# Editing an antibody Fv against a SocA-like Panacea domain

The target is an antitoxin SocA-like Panacea domain-containing protein from Bacillaceae. The site spans helices and loops, mixing charged side chains with aromatic and aliphatic surfaces.

Target sequence: MNMVYSAMDVANYIIQQSLANEKPISNLKLQKILYYLQARYLVDYGKPLFNDDIQKWKYGPVVKSVYHEYKNYGSSAIRNVSSILNVETDDAGKIKDIRFEPFDDSCLLPSDKDIIFETVKNLNKFGAFELVGFTHEHSIWKDHEREILLNISEPYTTKEIEDFFKNNKQEQIWLH

Starting Fv: VH: QVQLVQSGAEVKKPGSSVKVSCKASGGTFGTEIFSWVRQAPGQGLEWMGGILPSIGKANYAQKFQGRVTITADESSAYMELSSLRSEDTAVYYCATEQKIDYLYLLAYWGQGTLVTVSS VL: DIQMTQSPSTLSASVGDRVTITCRASQNIDDALAWYQQKPGKAPNLLIYKASTLHTGVPSRFSGSGSGTEFTLTISSLQPDDLATYYCQQLFEDDTFGQGTKVEVK

The two are predicted to dock like this:
């Protein structure tokens, strides 16, 4: 029974586990891991892991909100999990309070945590730019390369991600 | 080898507009991105925007949004800058990108067009 | 945005001198850096990409080094033809240029 999460919760769980395992990851690598996780869930369950759009950027797939949260690290490994923005509303839907709280991974189901752990483990053998190179050869990125460079491309659709990976099983690099 | 030839120097008054042309030859015009980069006297290089002529779509740096219009025809790209100010005095270059490995570099440049804005 | 700071702003050197120009990024950009040469009255020319790889046709007296936040362009033996302004450009995001280093030949 799979939840559809925010990409930020998934990203922060990945960062938390990478820090606990003393194998911190860069923002660029985090973005590629998110892309492959979404692809895995679309292929295996026909449902996305998270509800955020994945953008087609110069250095491959990117979840914009997560990228901007961690952009100040540049190419350096992420050293801290960011606090979570919480917005409290009243019964009329008006904003009552805004708070930043520590990340709490209890929002993720244990079964999803296991899949995330396995996927990160299998992707960790690749460098960030190596993963970029792989995504540049995917037709769903490559066919739009010039639009991407000019920053006028549309996001990935879940349909095109699912169809691409189902038709190109060699690209399912999370399996090994 | 791609060659880019730009229109000649211009002298403009504040508040007016300028349109600089860039004619491409020796390459594939419609499938490459054509960028516009300016250089004020004694200053560095500043990307203004670019166009993909095959689909006729352009994108602009935030600083120039609303003042710059980039267009193309079958062999040329054009940059028009409106509401000119004295700080717009610069050399304006067109350039195309080349992919080398995973990087995109401005490999081919026009000769530049000096635009002087003075009262 | 990633800021690129070059130093020095201007230098004078004699023919045959070793010249070193430094470029610093405000964030880690790995090796995503290019160097350009701009001779007076001319458009920039690509010299080096990926911090240290010479572009085709660039003389071997040019070399680049560095990664992360600090990068160096070196001219091992300055020639009269090397009179130019040199720019670094980060290629990690938004393609920001440094402000330039003008090299004058004594």
């Amino acid at each position: 029974m799979n939840m559809v999460y925010s990409a930020m919760d998934v990203a922060n769980y990945i960062i938390q586990q990478s820090l606990a395992n003393e194998k911190p990851i860069s923002n660029l690598k985090l973005q590629k891991i998110l892309y492959y996780l979404q692809a895995r869930y679309l292929v295996d369950y026909g449902k996305p892991l998270f509800n955020d759009d994945i953008q087609k950027w110069k250095y491959g797939p990117v979840v914009k909100s997560v990228y901007h949260e961690y952009k100040n690290y540049g190419s350096s490994a992420i050293r801290n999990v960011s606090s979570i923005l919480n917005v409290e509303t009243d019964d009329a839907g008006k904003i009552k309070d805004i708070r930043f709280e520590p990340f709490d991974d209890s929002c993720l189901l244990p079964s999803d945590k296991d899949i995330i752990f396995e996927t990160v483990k299998n992707l960790n053998k690749f460098g960030a730019f190596e993963l970029v190179g792989f995504t540049h050869e995917h037709s769903i990125w490559k066919d739009h390369e010039r639009e991407i460079l000019l920053n006028i491309s549309e996001p990935y659709t879940t349909k095109e991600i699912e169809d691409f990976f189902k038709n190109n099983k060699q690209e399912q690099i999370w399996l090994h | 080898q791609v060659q880019l030839v730009q229109s000649g120097a211009e002298v403009k008054k504040p508040g007016s507009s300028v349109k600089v042309s860039c004619k491409a030859s020796g390459g594939t015009f419609g499938t490459e991105i054509f960028s516009w980069v300016r250089q004020a006297p004694g200053q560095g290089l500043e990307w203004m925007g670019g166009i993909l002529p095959s689909i006729g779509k352009a994108n602009y740096a935030q600083k120039f949004q609303g003042r710059v219009t980039i267009t193309a025809d079958e062999s040329s790209a054009y940059m028009e800058l409106s509401s000119l100010r004295s700080e717009d005095t610069a050399v304006y270059y067109c350039a195309t990108e080349q992919k080398i490995d995973y990087l995109y570099l401005l490999a081919y440049w026009g000769q530049g067009t000096l635009v002087t804005v003075s009262s | 945005d990633i800021q690129m700071t070059q130093s020095p702003s201007t230098l004078s050197a004699s023919v045959g001198d070793r010249v070193t120009i430094t470029c610093r990024a405000s964030q880690n950009i790995d090796d995503a850096l290019a160097w350009y040469q701009q001779k007076p009255g001319k458009a920039p020319n690509l010299l080096i990409y990926k911090a240290s790889t010479l572009h085709t046709g660039v003389p071997s007296r040019f070399s680049g080094s560095g990664s992360g936040t600090e990068f160096t362009l070196t001219i091992s033996s300055l020639q009269p033809d090397d009179l130019a302004t040199y720019y670094c450009q980060q290629l990690f995001e938004d393609d920001t240029f440094g402000q330039g280093t003008k090299v004058e030949v004594k």

All structures and binding outcomes here are computer predictions, not measurements. Binder residues are marked HC (heavy chain) or LC (light chain), and unmarked residues belong to the target. Numbering is sequential along each chain. Each step edits the working design, the best so far.

## Step 1: HC Y104F / LC E93D

HC Tyr104 lies against Lys58, Glu145 and Leu149 and hydrogen-bonds to Glu145, while LC Glu93 bonds to Tyr67 and Lys71. What follows from removing the hydroxyl and shortening the acid?

Predicted affinity rises, and both edits are kept. HC Phe104 gives up the hydrogen bond but adds Trp141 to its packing, and LC Asp93 retains both polar links. A plain ring may suit this partly nonpolar patch, though either edit could be responsible.

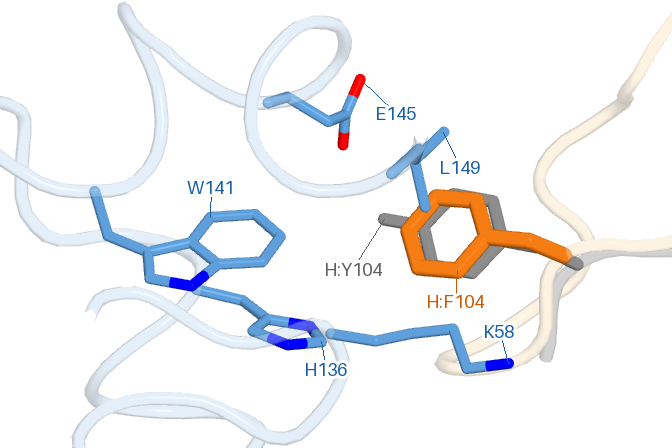
HC Y104F beside Lys58, Trp141, Glu145 and Leu149, with the old side chain gray, the new one orange and target residues blue. Here and below, any dashes link polar atoms that lie close in one sampled model; the description keeps to bonds found in a majority of the models.

## Step 2: HC K99P / LC I29L

HC Lys99 forms a salt bridge with Glu145, and LC Ile29 only grazes Ser75. How do proline and leucine fare?

Predicted binding is greatly reduced. HC Pro99 rests on Arg146 without the salt bridge, while LC Leu29 remains peripheral. Losing the charge and constraining the loop are the likely costs.

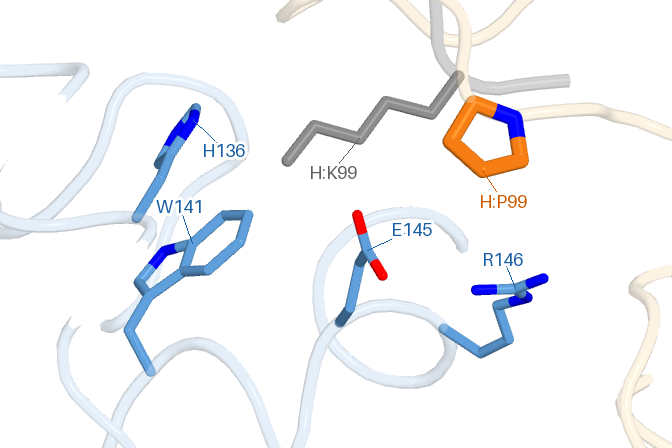
HC K99P near His136, Trp141, Glu145 and Arg146.

## Step 3: HC N59H/K99M

HC Asn59 hydrogen-bonds to the Leu150 backbone and touches Leu150 and Ile152; HC Lys99 pairs with Glu145. What if they become histidine and methionine?

The pair is predicted to be severely damaging. No reliable binding pose emerges, so new contacts cannot be read. Disrupting two polar anchors together is a plausible cause.

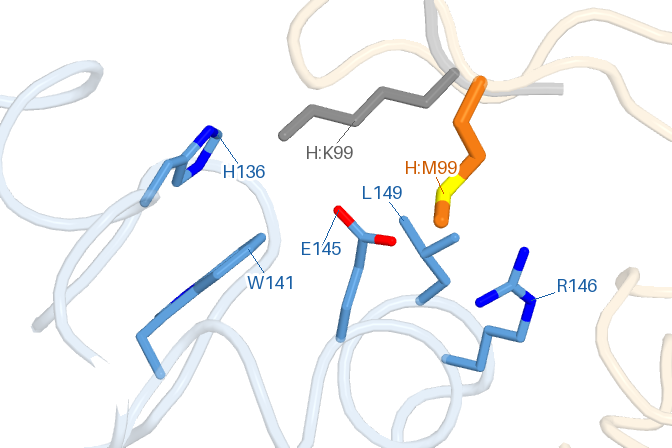
HC K99M laid onto the working design's pose, near His136, Trp141 and Glu145.

## Step 4: HC F104M / LC L91M

HC Phe104 contacts Lys58, Trp141, Glu145 and Leu149, and the LC Leu91 backbone bonds to Tyr59. What does methionine do at both positions?

Predicted affinity falls. LC Met91 adds a backbone hydrogen bond to Lys58, but HC Met104 keeps only Leu149. A flexible chain probably covers this patch less well than a ring.

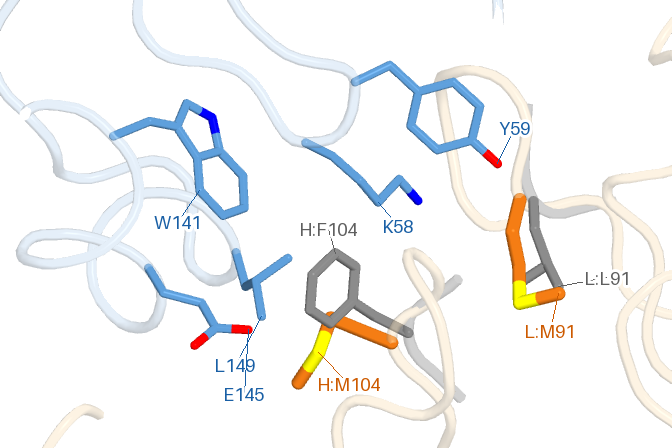
HC F104M and LC L91M with Lys58, Tyr59, Trp141 and Leu149.

## Step 5: HC N59L / LC D95A

HC Asn59 holds the Leu150 backbone, and LC Asp95 makes a salt bridge with Lys58. How does the interface respond to nonpolar replacements?

They are predicted to impair binding badly, and the pose becomes uncertain. Neither new side chain can make its predecessor's polar bond, which may explain the result.

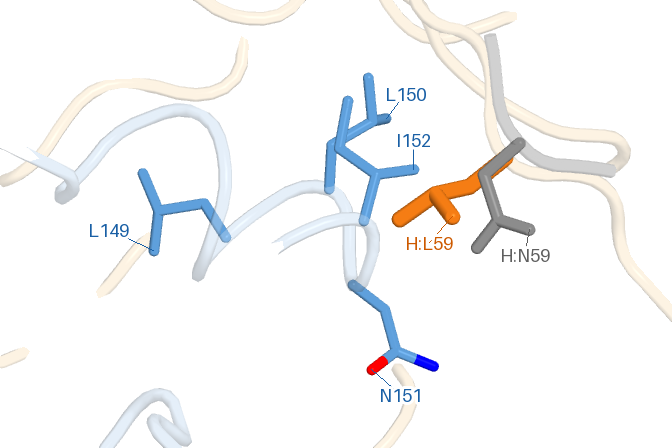
HC N59L laid onto the working design's pose, near Leu150 and Ile152.

## Step 6: HC F104Y / LC D30I

HC Phe104 sits in the patch around Trp141, and LC Asp30 leans on Phe129. What happens with the hydroxyl restored and isoleucine replacing the acid?

Predicted affinity falls steeply. The pose shifts: HC Tyr104 meets Arg146 and Leu149, LC Ile30 touches Leu28, Tyr59 and Phe129, and LC Asn28 loses its backbone bond to Ser75. Since the starting pose accommodates tyrosine, the isoleucine may contribute to the shift.

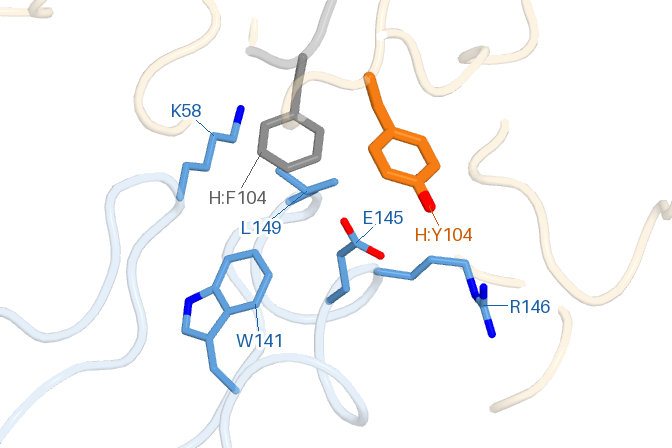
HC F104Y among Lys58, Trp141, Glu145, Arg146 and Leu149.

## Step 7: HC G30K / LC D30S

HC Gly30 has no stable target contact, while LC Asp30 touches Phe129. What do lysine and serine bring?

They are expected to enhance affinity, and both join the working design. HC Lys30 still makes no lasting contact and LC Ser30 still meets Phe129, so the contacts do not explain the gain. Removing a charge beside an aromatic ring might help.

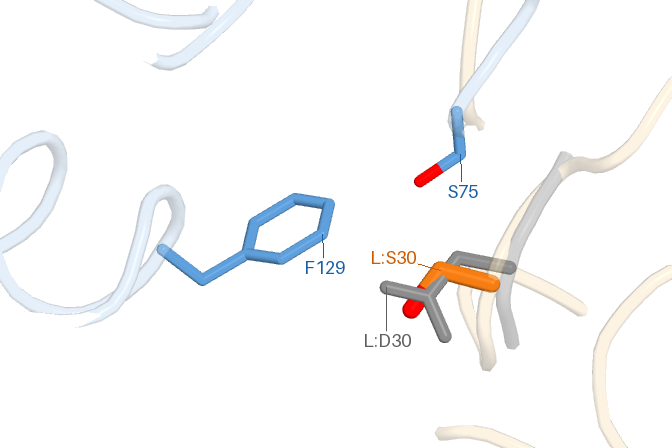
LC D30S with Ser75 and Phe129.

## Step 8: LC Q27H/N28L

LC Gln27 rests on Gly74. LC Asn28 pairs backbone to backbone with Ser75 and hydrogen-bonds to Ser76. How do histidine and leucine compare?

Predicted binding is sharply reduced. LC His27 moves to Asn72, and LC Leu28 keeps the backbone pairing but merely touches Ser76. The lost hydrogen bond may matter on this polar loop, as may the lost Gly74 contact.

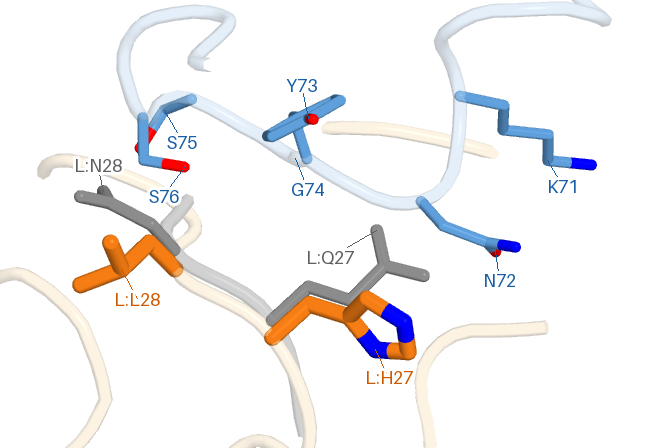
LC Q27H/N28L beside Asn72, Gly74, Ser75 and Ser76.

## Step 9: HC T31N/I33V

The HC Thr31 backbone bonds to Arg146, and HC Ile33 contacts Arg146, Leu149 and Leu150. What is the effect of asparagine and valine?

The pair is predicted to be advantageous and is carried forward. HC Asn31 preserves the backbone bond, while the smaller HC Val33 keeps Arg146 and Leu149 but releases Leu150. No new contact accounts for the improvement.

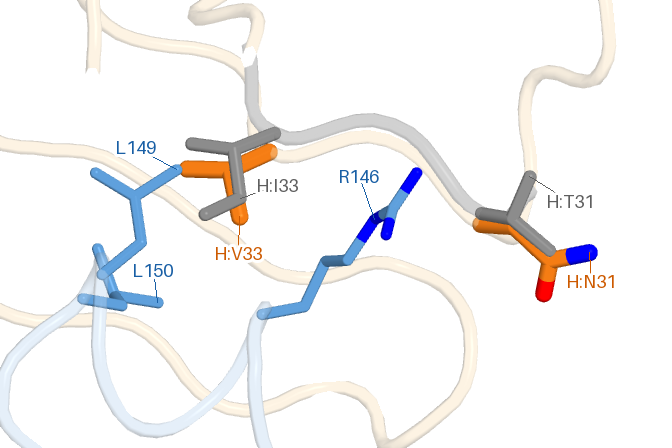
HC T31N/I33V with Arg146, Leu149 and Leu150.

## Step 10: LC N28D/D95Y

LC Asn28 bonds to Ser75 and Ser76, and LC Asp95 pairs with Lys58. What if the first gains a charge and the second becomes aromatic?

Predicted affinity drops markedly. LC Asp28 keeps the same contacts, but LC Tyr95 only brushes Lys58 and Leu149, and LC Asp93 loses its bridge to Kys71's position on the target. The missing salt bridges seem the likeliest cause.

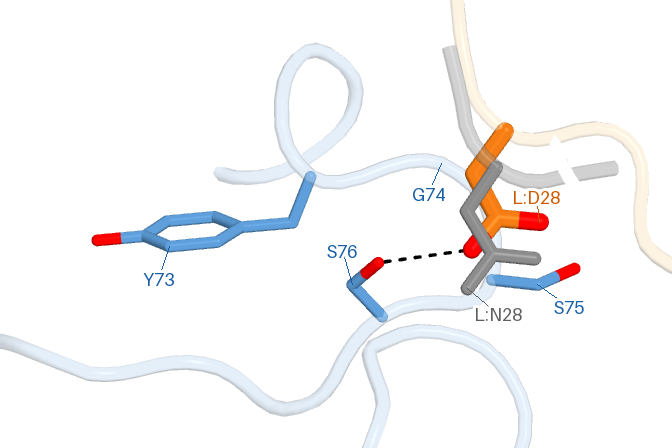
LC N28D beside Gly74, Ser75 and Ser76.

## Step 11: HC A58F/F104K

HC Ala58 skims Leu150 and Ile152, while HC Phe104 covers the Trp141 patch. How do phenylalanine and lysine perform in their places?

They are expected to reduce affinity greatly. HC Phe58 stays marginal, HC Lys104 reaches only Leu149, and HC Lys99 loses a hydrogen bond it now makes to His136. Lysine probably lacks the breadth this patch needs and may be repelled by Lys58.

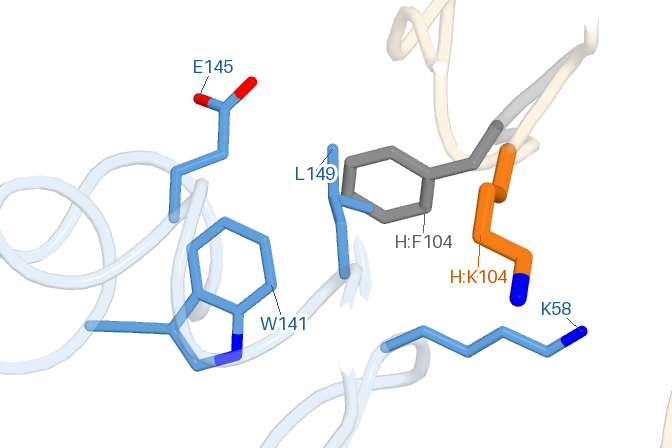
HC F104K with Lys58, Trp141, Glu145 and Leu149.

## Step 12: HC G50S/L52I

HC Gly50 hardly reaches Leu150, and HC Leu52 lies on Arg146 and Glu147. What comes of serine and isoleucine?

These edits are predicted to impair binding strongly. HC Ser50 gains nothing, HC Ile52 trades Glu147 for Leu150, and HC Val33 loses Arg146. Extra bulk near the backbone may disturb the local fit.

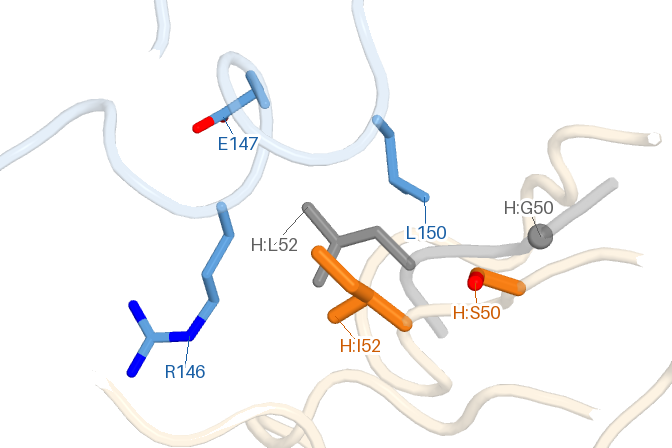
HC G50S/L52I near Arg146, Glu147 and Leu150.

## Step 13: HC F104Q / LC D94N

HC Phe104 spans Lys58, Trp141, Glu145 and Leu149, whereas LC Asp94 just grazes Lys71. What do two amides do?

Predicted binding is much reduced. HC Gln104 touches Leu149 and bonds to its backbone but leaves the other partners, and LC Asn94 has no stable contact. The new hydrogen bond apparently cannot replace the ring's packing.

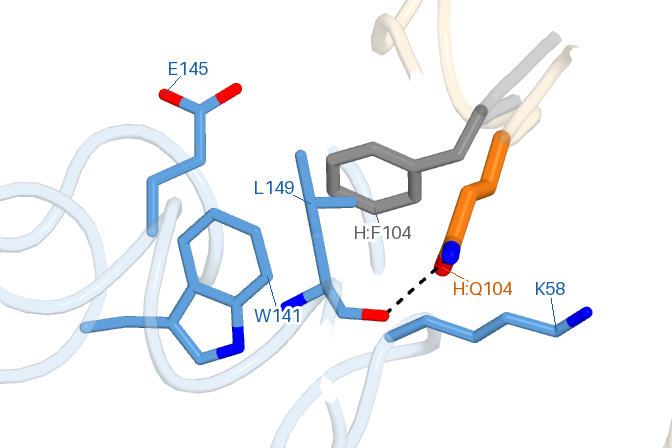
HC F104Q with Lys58, Trp141, Glu145 and Leu149.

## Step 14: HC L52E / LC Q27Y

HC Leu52 contacts Arg146 and Glu147, and LC Gln27 contacts Gly74. What changes with glutamate and tyrosine?

Predicted affinity falls a long way. HC Glu52 forms a salt bridge with Arg146 and LC Tyr27 bonds to Asn72, but the hydrogen bonds from HC Asn31 to Arg146 and from HC Lys99 to His136 disappear. The new bonds may displace better ones, and Glu147 may repel the added acid.

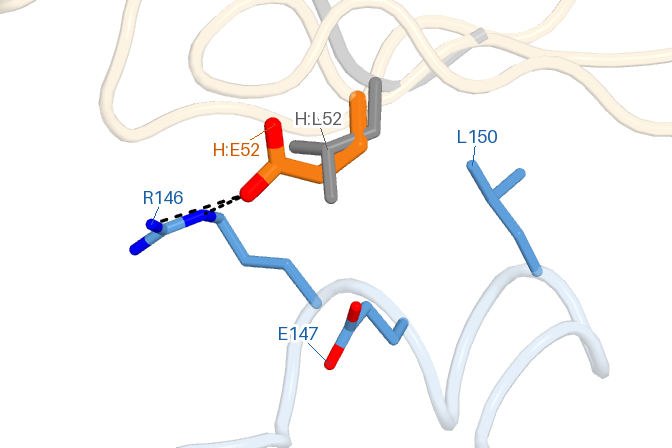
HC L52E near Arg146, Glu147 and Leu150.

## The final design and what the target wants

The best design combines steps 1, 7 and 9, carrying HC G30K/T31N/I33V/Y104F and LC D30S/E93D. Its predicted binding is greatly improved over the start, with a confidently modelled interface.

Final Fv: VH: QVQLVQSGAEVKKPGSSVKVSCKASGGTFKNEVFSWVRQAPGQGLEWMGGILPSIGKANYAQKFQGRVTITADESSAYMELSSLRSEDTAVYYCATEQKIDYLFLLAYWGQGTLVTVSS VL: DIQMTQSPSTLSASVGDRVTITCRASQNISDALAWYQQKPGKAPNLLIYKASTLHTGVPSRFSGSGSGTEFTLTISSLQPDDLATYYCQQLFDDDTFGQGTKVEVK

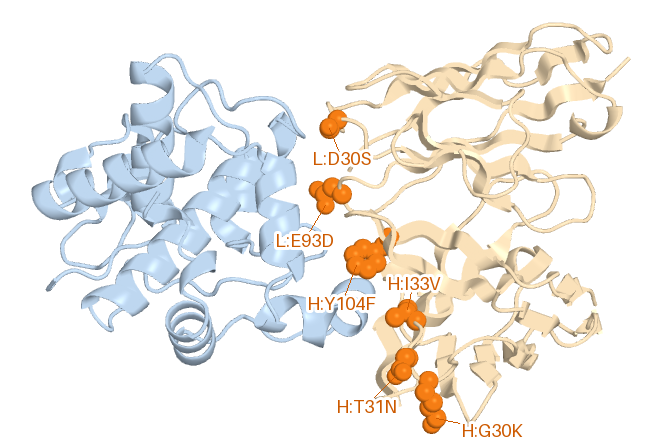
The final complex, target pale blue and binder pale orange, with side chains that differ from the start as orange spheres.

Because every step pairs two edits, preferences at single positions are inferences. The predictions favor phenylalanine at HC 104, against Lys58, Trp141, Glu145 and Leu149, with aliphatic HC Val33 and HC Leu52 beside Arg146. They also favor complementary charges: HC Glu32 with Arg146, LC Asp93 with Lys71, LC Asp95 with Lys58, and HC Lys99 by Glu145 and His136. Small polar side chains suit the remaining contacts, with HC Asn59 at the Leu150 backbone, LC Asn28 at Ser75 and Ser76, and LC Ser30 at Phe129.

The predictions argue against removing the HC 104 ring, making the polar anchors hydrophobic, placing large rings at LC 27, or reshaping the HC 50 and HC 52 pair, even when an edit offers a new contact.